# Fitting a helical minibinder to an EthD domain

The site on this bacterial EthD domain-containing protein poses a problem of mixed chemistry: nonpolar side chains lie exposed along a helix, with charged groups close by. A binder has to cover the greasy surface without stripping water from charges it cannot pair.

Target sequence: MIKVLSLLTRKDGISHEAFVRRLYEIHAPLALAVPGIRRYVQSHILDSLTRPDIPETDMAVDGIAELWYDDLDSFRHAAATPEMKTLTDDGALFIGRIKTYVIEEREIIPKNK

Starting binder, 88 residues: SNDRPFTKQEKALLAKHSKQVNKYYKLFRVLLKILYKLEKKLAAAEGAGDKKGAAKTEAAMEAILALMRPLHAKVAKYEQKMNEVDDN

Modelled complex:
């Protein structure tokens, strides 16, 4: 199981609230047609916290998208589908900046539920 | 997924639910294309300072979103039903 995590910044001229609504109501349902996505989670940013001992990054983040696949081959297959193209093309209409990571998760404290 | 082959009844349920998913996703895509046209129209009205046209376009977009929400809920419902069959 791998996770593909994207940090998302809204385009200029879109409010944070409009971005979150667009991401959830319009963009997210397009993922349901993409083969091989095992789980999809959106994190909508409520607030940000700072530490006095560690400088902040310059990148503003309006949302975090996390998609799970069985493995890298499953992700590559999904990425080549027309359904994924529809999803990414829709994202380009309202996402101004993006940074994407392929992640191996290591659970330190298990989720109870 | 499970190690056992699906029964005839399970295969029929999966096919039925898959048909419903495809039906509702196609309708969602039709409404999405209309929504994209409205988004362009809204941007043009805002760029022209046409406040009345922008407000009318926003109302039309909300009507389209209201139609799209139950289609999304139906797609998610039938995908959940297929997962329940596969988990047995």
């Amino acid at each position: 199981m791998i996770k593909v995590l994207s940090l998302l910044t809204r385009k200029d001229g879109i409010s944070h609230e409009a971005f979150v609504r667009r991401l959830y109501e319009i963009h997210a349902p397009l993922a349901l047609a993409v083969p091989g996505i095992r789980r999809y989670v959106q994190s909508h940013i409520l607030d940000s916290l700072t530490r006095p001992d560690i400088p902040e990054t310059d990148m503003a983040v309006d949302g975090i998208a996390e998609l799970w696949y069985d493995d890298l081959d499953s992700f590559r297959h999904a990425a080549a589908t027309p359904e994924m193209k529809t999803l990414t093309d829709d994202g380009a209409l309202f996402i101004g900046r993006i940074k994407t990571y392929v992640i191996e998760e290591r659970e330190i404290i298990p989720k109870n539920k | 997924s499970n190690d056992r082959p699906f029964t005839k009844q399970e295969k029929a349920l999966l096919a039925k639910h898959s048909k419903q998913v495809n039906k509702y996703y196609k309708l969602f895509r039709v409404l999405l294309k209309i929504l994209y046209k409205l988004e362009k129209k809204l941007a043009a009205a805002e760029g022209a300072g046409d406040k009345k046209g922008a407000a009318k376009t926003e109302a039309a977009m909300e009507a389209i979103l209201a139609l799209m929400r139950p289609l999304h809920a139906k797609v998610a419902k039938y995908e959940q039903k297929m997962n329940e069959v596969d988990d047995n």

Every structure and effect described here comes from computer prediction of the interface, not from measurement.

At the start, the binder's first helix lays Tyr25, Phe28, Leu32 and Leu35 over target Ile26, Pro29, Leu30 and Ala33. Its second helix runs alongside, meeting target Ile26, Pro29 and Leu32 and forming salt bridges with Arg21 and Glu25.

## The polar rim

R29Q/Y36L/E62F is expected to hurt, so the starting design remains the current lead. Before the swaps, binder Arg29 hydrogen-bonds to target Thr86, Tyr36 to target Asp90, and Glu62 pairs with target Arg21. The variant cannot be placed reliably on the target. Losing polar partners is a plausible cause, but no single swap can be blamed.

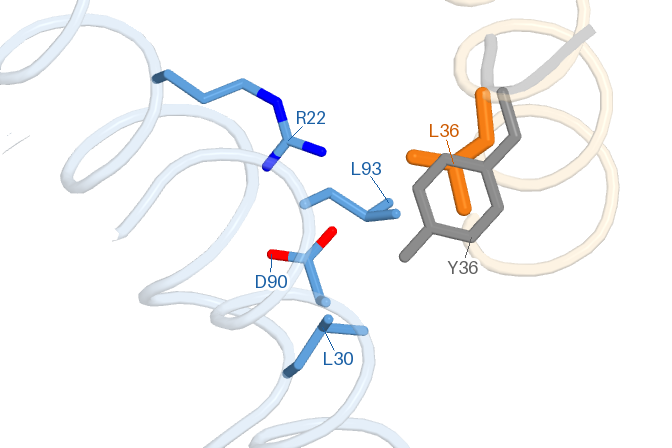
Y36L is overlaid on the earlier pose, with the old side chain gray, the new one orange, and target Arg22, Leu30, Asp90 and Leu93 blue. The close-ups each come from a single predicted structure, whose polar contacts are dashed; the description keeps to bonds found in a majority of the models.

D86K, near the end of the second helix, is computed to be favorable and becomes the current lead. Binder Asp86 has no stable partner, whereas the lysine lies against target Arg38, and binder Asn83 gains hydrogen bonds to that arginine's backbone and side chain. Lysine and arginine are both positive, so the benefit presumably comes from packing and those neighboring bonds.

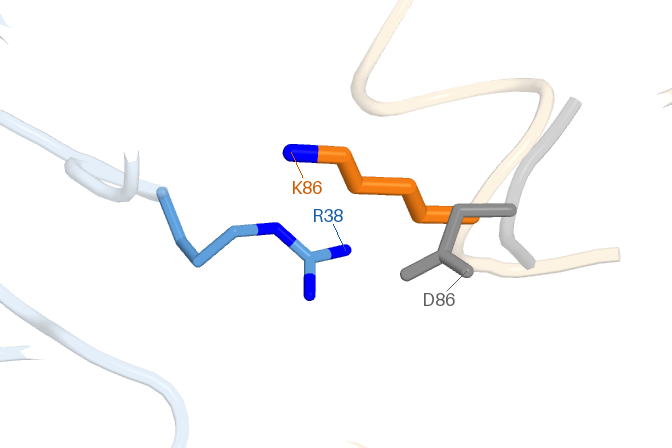
D86K is shown beside target Arg38, with the old binder overlaid on the new pose.

S1K is predicted to be neutral and is not kept. Neither side chain at the binder's N-terminus holds a contact with the target. Binder Asn83 loses its bond to the side chain of target Arg38, while binder Arg69 moves clear of the like-charged target Arg21.

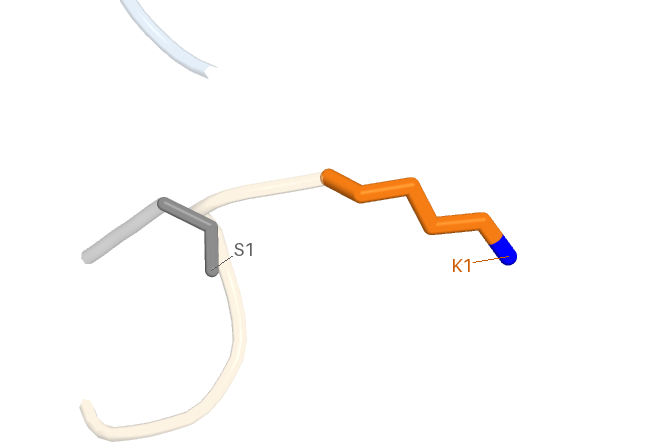
S1K is shown with the old binder overlaid on the new pose and no target residue near enough to draw.

## Around target Ile26 and Arg38

For L35Y, in the first helix, the predicted effect is positive, and the swap is carried forward. Both side chains rest on target Ile26, but with tyrosine present, binder Met68 reaches Ile26 too. The larger ring may help the two helices close around this nonpolar knob.

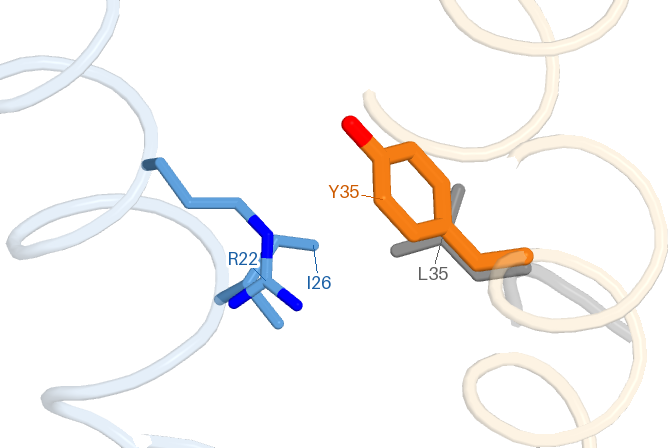
L35Y is shown with target Arg22 and Ile26.

N2Q makes no appreciable computed difference and is left out. Asn2, in the binder's N-terminal loop, already touches target Arg38, and glutamine adds a hydrogen bond. Such a bond may gain little over one made with water.

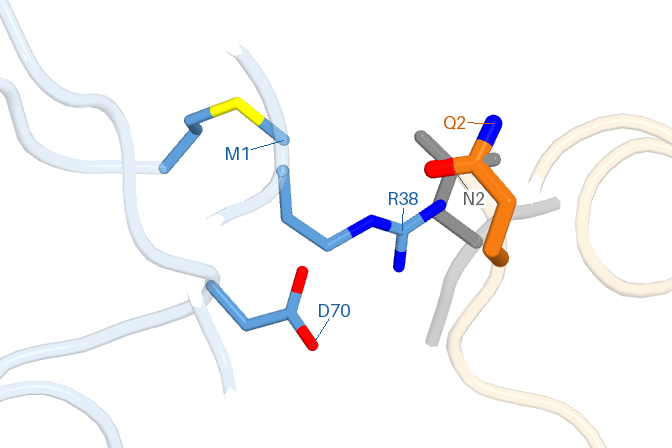
N2Q is shown with target Met1, Arg38 and Asp70.

E62Y/R69A/N83S is predicted to be severely damaging and is dropped. In the current lead, Glu62 and Arg69 form salt bridges with target Arg21 and Glu25, and Asn83 bonds to the backbone of target Arg38. None of the replacements keeps a stable contact, and the binder sits differently. Together, these polar pairings may hold the second helix in register.

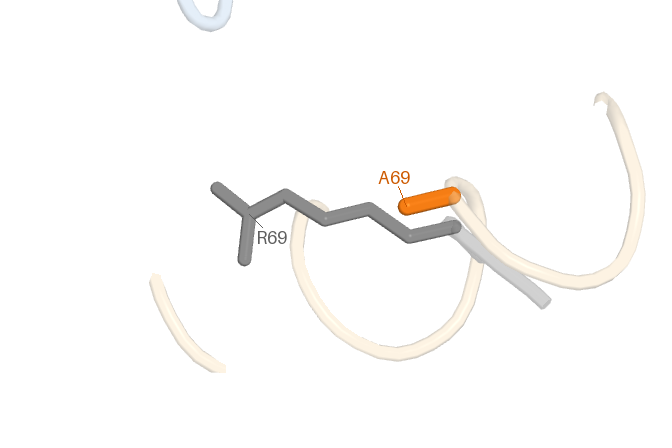
R69A is shown with the old binder overlaid on the new pose and no target residue within drawing range.

N2W/Y35I/D87R is computed to be strongly unfavorable, leaving the current lead in place. Binder Trp2 loses the asparagine's contact with target Arg38, and Arg87 puts a positive charge where Asp87 forms a salt bridge to that same residue. Ile35 still meets target Ile26, but binder Met68 no longer does, and binder Glu79 and Asn83 also lose contacts. Repulsion and looser packing could both contribute.

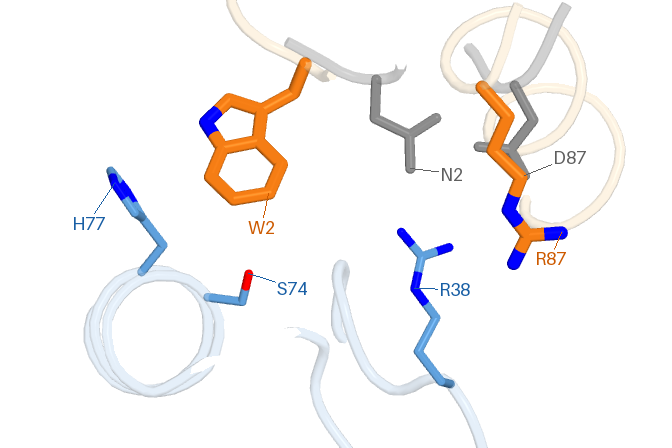
N2W and D87R are shown with target Arg38, Ser74 and His77, with the old binder overlaid on the new pose.

## The patch at target Pro29 and Leu32

V75M is expected to help greatly and joins the current lead. From the binder's second helix, valine reaches only target Leu32, while methionine spans both Leu32 and Pro29. A long, flexible, nonpolar side chain seems to fill space that the short, branched one leaves open.

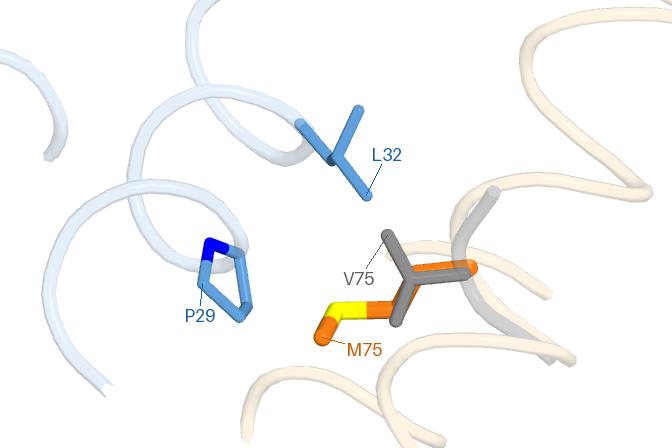
V75M is shown with target Pro29 and Leu32.

The predicted effect of M68W/H72G/M75Y is strongly negative, and the variant is discarded. Binder Trp68 extends from target Ile26 to Pro29 and Leu30 and bonds to the backbone of Glu25. Tyr75 keeps target Leu32 but trades Pro29 for Ala33, and Gly72 gives up the histidine's contact with Pro29. Binder Phe28 also loses target Leu30. Despite their new contacts, the bulky rings may disturb the fit, and glycine may weaken the helix.

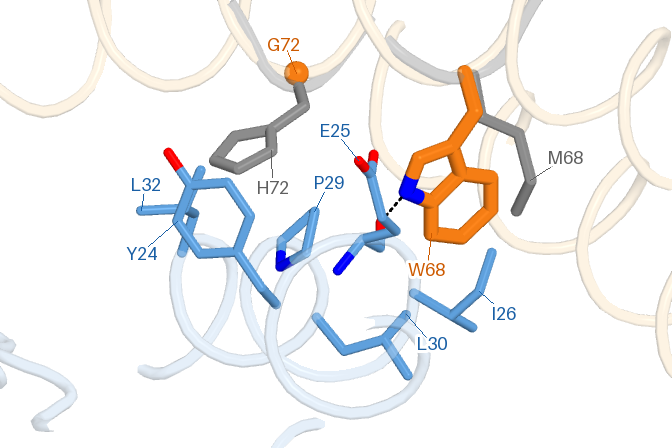
M68W and H72G are shown with target Tyr24, Glu25, Ile26, Pro29, Leu30 and Leu32.

## The binder's termini and the flanks of the patch

D3N is predicted to be tolerated, without gain, and is not adopted. Binder Asp3 sits near the like-charged target Asp71, while asparagine only grazes target Asp70. Relieving this repulsion apparently counts for little.

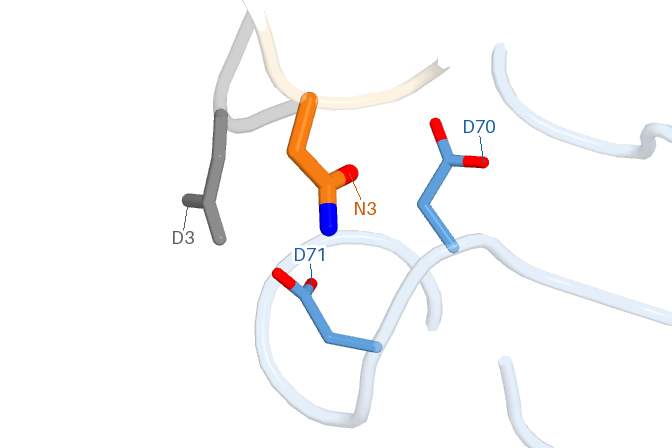
D3N is shown with target Asp70 and Asp71.

S1H is expected neither to help nor to hurt, so serine stays. The binder's first residue exchanges a glancing contact with target Asp70 for packing against target Met1, perhaps too peripheral to matter.

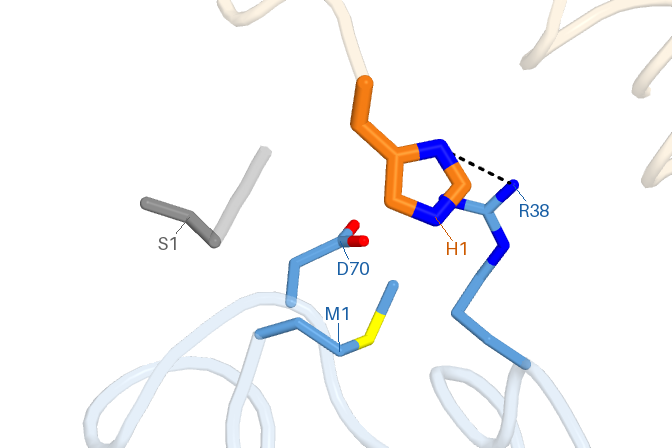
S1H is shown with target Met1, Arg38 and Asp70, with the old binder overlaid on the new pose.

D87E is computed to be neutral and is set aside. The longer acid loses the salt bridge to target Arg38, and binder Asn83 loses its bond to that side chain. Neither interaction appears essential here.

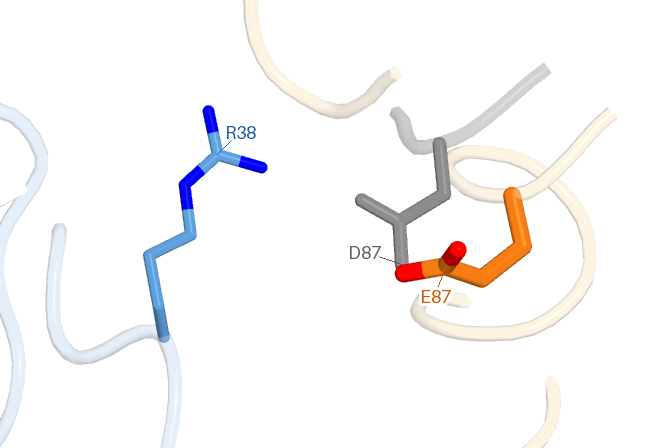
D87E is shown with target Arg38.

D3N/R29L/E79N is predicted to be advantageous, and all three swaps enter the current lead. Binder Asn79 keeps the glutamate's packing against target Leu32 and adds a hydrogen bond to its backbone. Leu29, like the arginine it replaces, skims target Thr86, and it also brushes Leu30. Binder Val21 now meets target Ala33. Asn3 only grazes target Asp70 and Asp71 and is neutral alone, which points to position 29, position 79 or the combination.

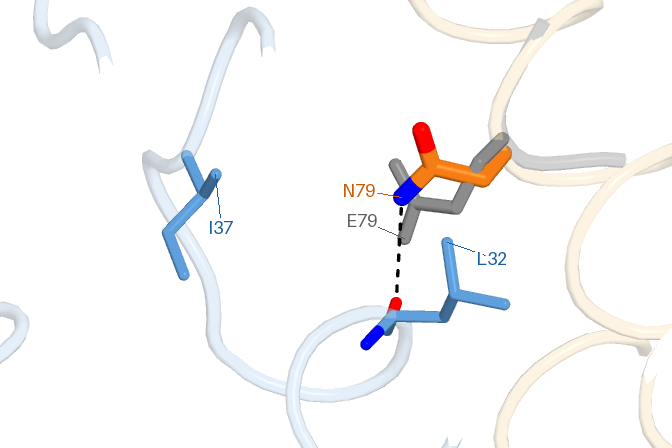
E79N is shown with target Leu32 and Ile37.

## The middle of the interface and its charged border

N2S/H72R/K77E has essentially no predicted effect and is not retained. Binder Ser2 turns a faint contact with target Arg38 into a hydrogen bond. Arg72 keeps the histidine's contact with target Pro29 and reaches Tyr24, bonding to its backbone. Position 77 has no steady partner with either charge. The added contacts do not explain the flat result.

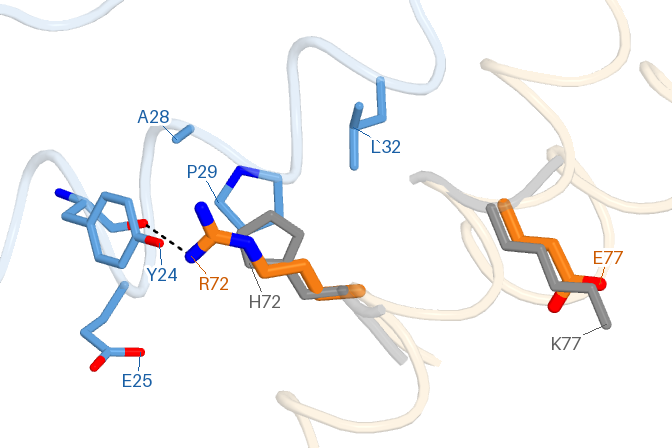
H72R and K77E are shown with target Tyr24, Glu25, Ala28, Pro29 and Leu32.

H72Q is predicted to be tolerated but no better, so histidine remains. Glutamine covers target Pro29 as histidine does, and binder Ala76 comes against target Leu32. Position 72 may simply need enough side chain to reach the proline.

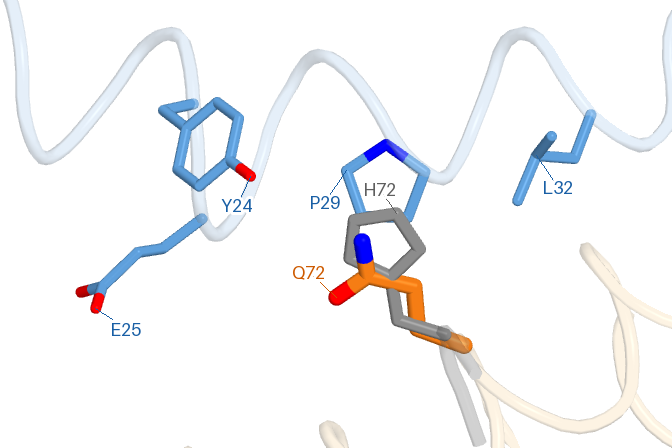
H72Q is shown with target Tyr24, Glu25, Pro29 and Leu32.

For E62K the computed effect is negligible, and the current lead stands. The salt bridge to target Arg21 disappears, and lysine finds no stable partner. Losing this bridge is therefore unlikely, by itself, to explain the earlier setbacks involving binder Glu62.

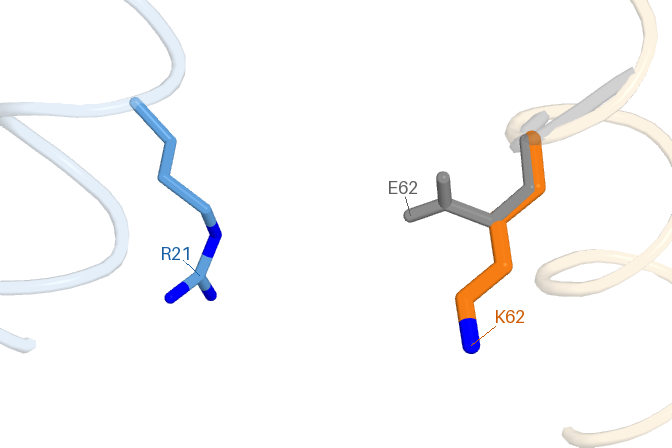
E62K is shown with target Arg21.

Y36R is expected to make little difference and is not carried forward. Binder Tyr36 hydrogen-bonds to target Asp90 and leans on Leu93. Arginine keeps the Leu93 contact and forms a salt bridge with Asp90, but also approaches target Arg22, so attraction and repulsion may cancel.

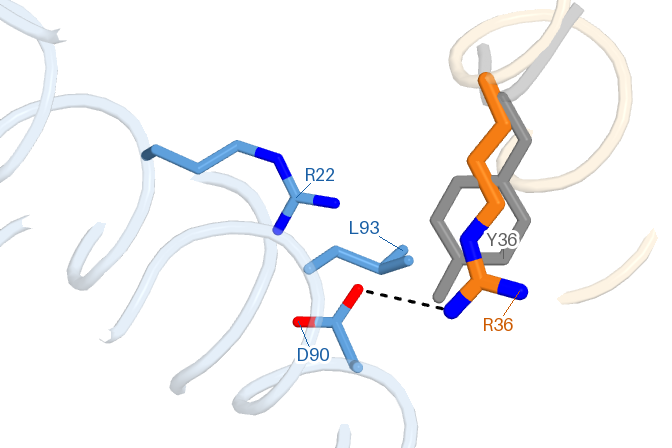
Y36R is shown with target Arg22, Asp90 and Leu93.

## The whole interface

The best design carries D3N/R29L/L35Y/V75M/E79N/D86K and is predicted to be far better than the start, with a confidently modelled interface.

Final sequence: SNNRPFTKQEKALLAKHSKQVNKYYKLFLVLLKIYYKLEKKLAAAEGAGDKKGAAKTEAAMEAILALMRPLHAKMAKYNQKMNEVKDN

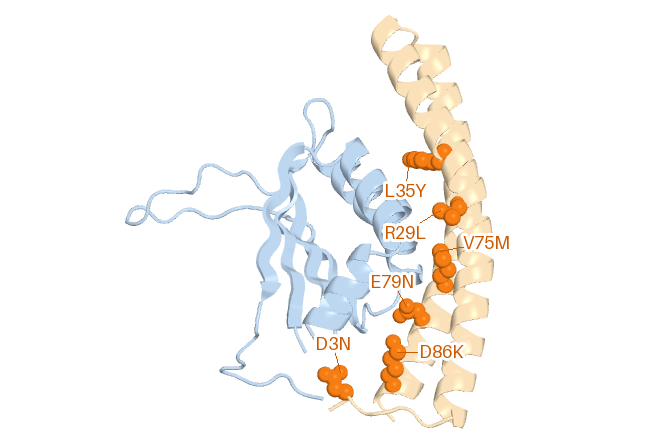
The final complex is shown with the target pale blue, the binder pale orange, and side chains that differ from the start as orange spheres.

The predictions favor continuous nonpolar cover over target Ile26, Pro29, Leu30, Leu32 and Ala33. On the binder, the clearest preferences are a flexible methionine at 75 and a tyrosine at 35, supported by Val21, Tyr25, Phe28, Leu32, Leu65 and Met68. Position 72 accepts histidine, glutamine or, among other swaps, arginine.

Around that core, they favor binder Lys86 alongside target Arg38, with binder Asn83 bonding to the arginine's backbone, and a hydrogen-bond donor at 36 facing target Asp90. Binder Leu29 and Asn79 are favored as part of a set, and Arg69 pairs with target Glu25, though none is tested alone. The binder's first three residues and the salt bridges at 62 and 87 appear to matter little individually.

The predictions disfavor removing several polar partners at once. With less certainty about individual swaps, they also argue against bulky rings at 68 and 75 around a glycine at 72, and against a positive charge at 87 facing target Arg38.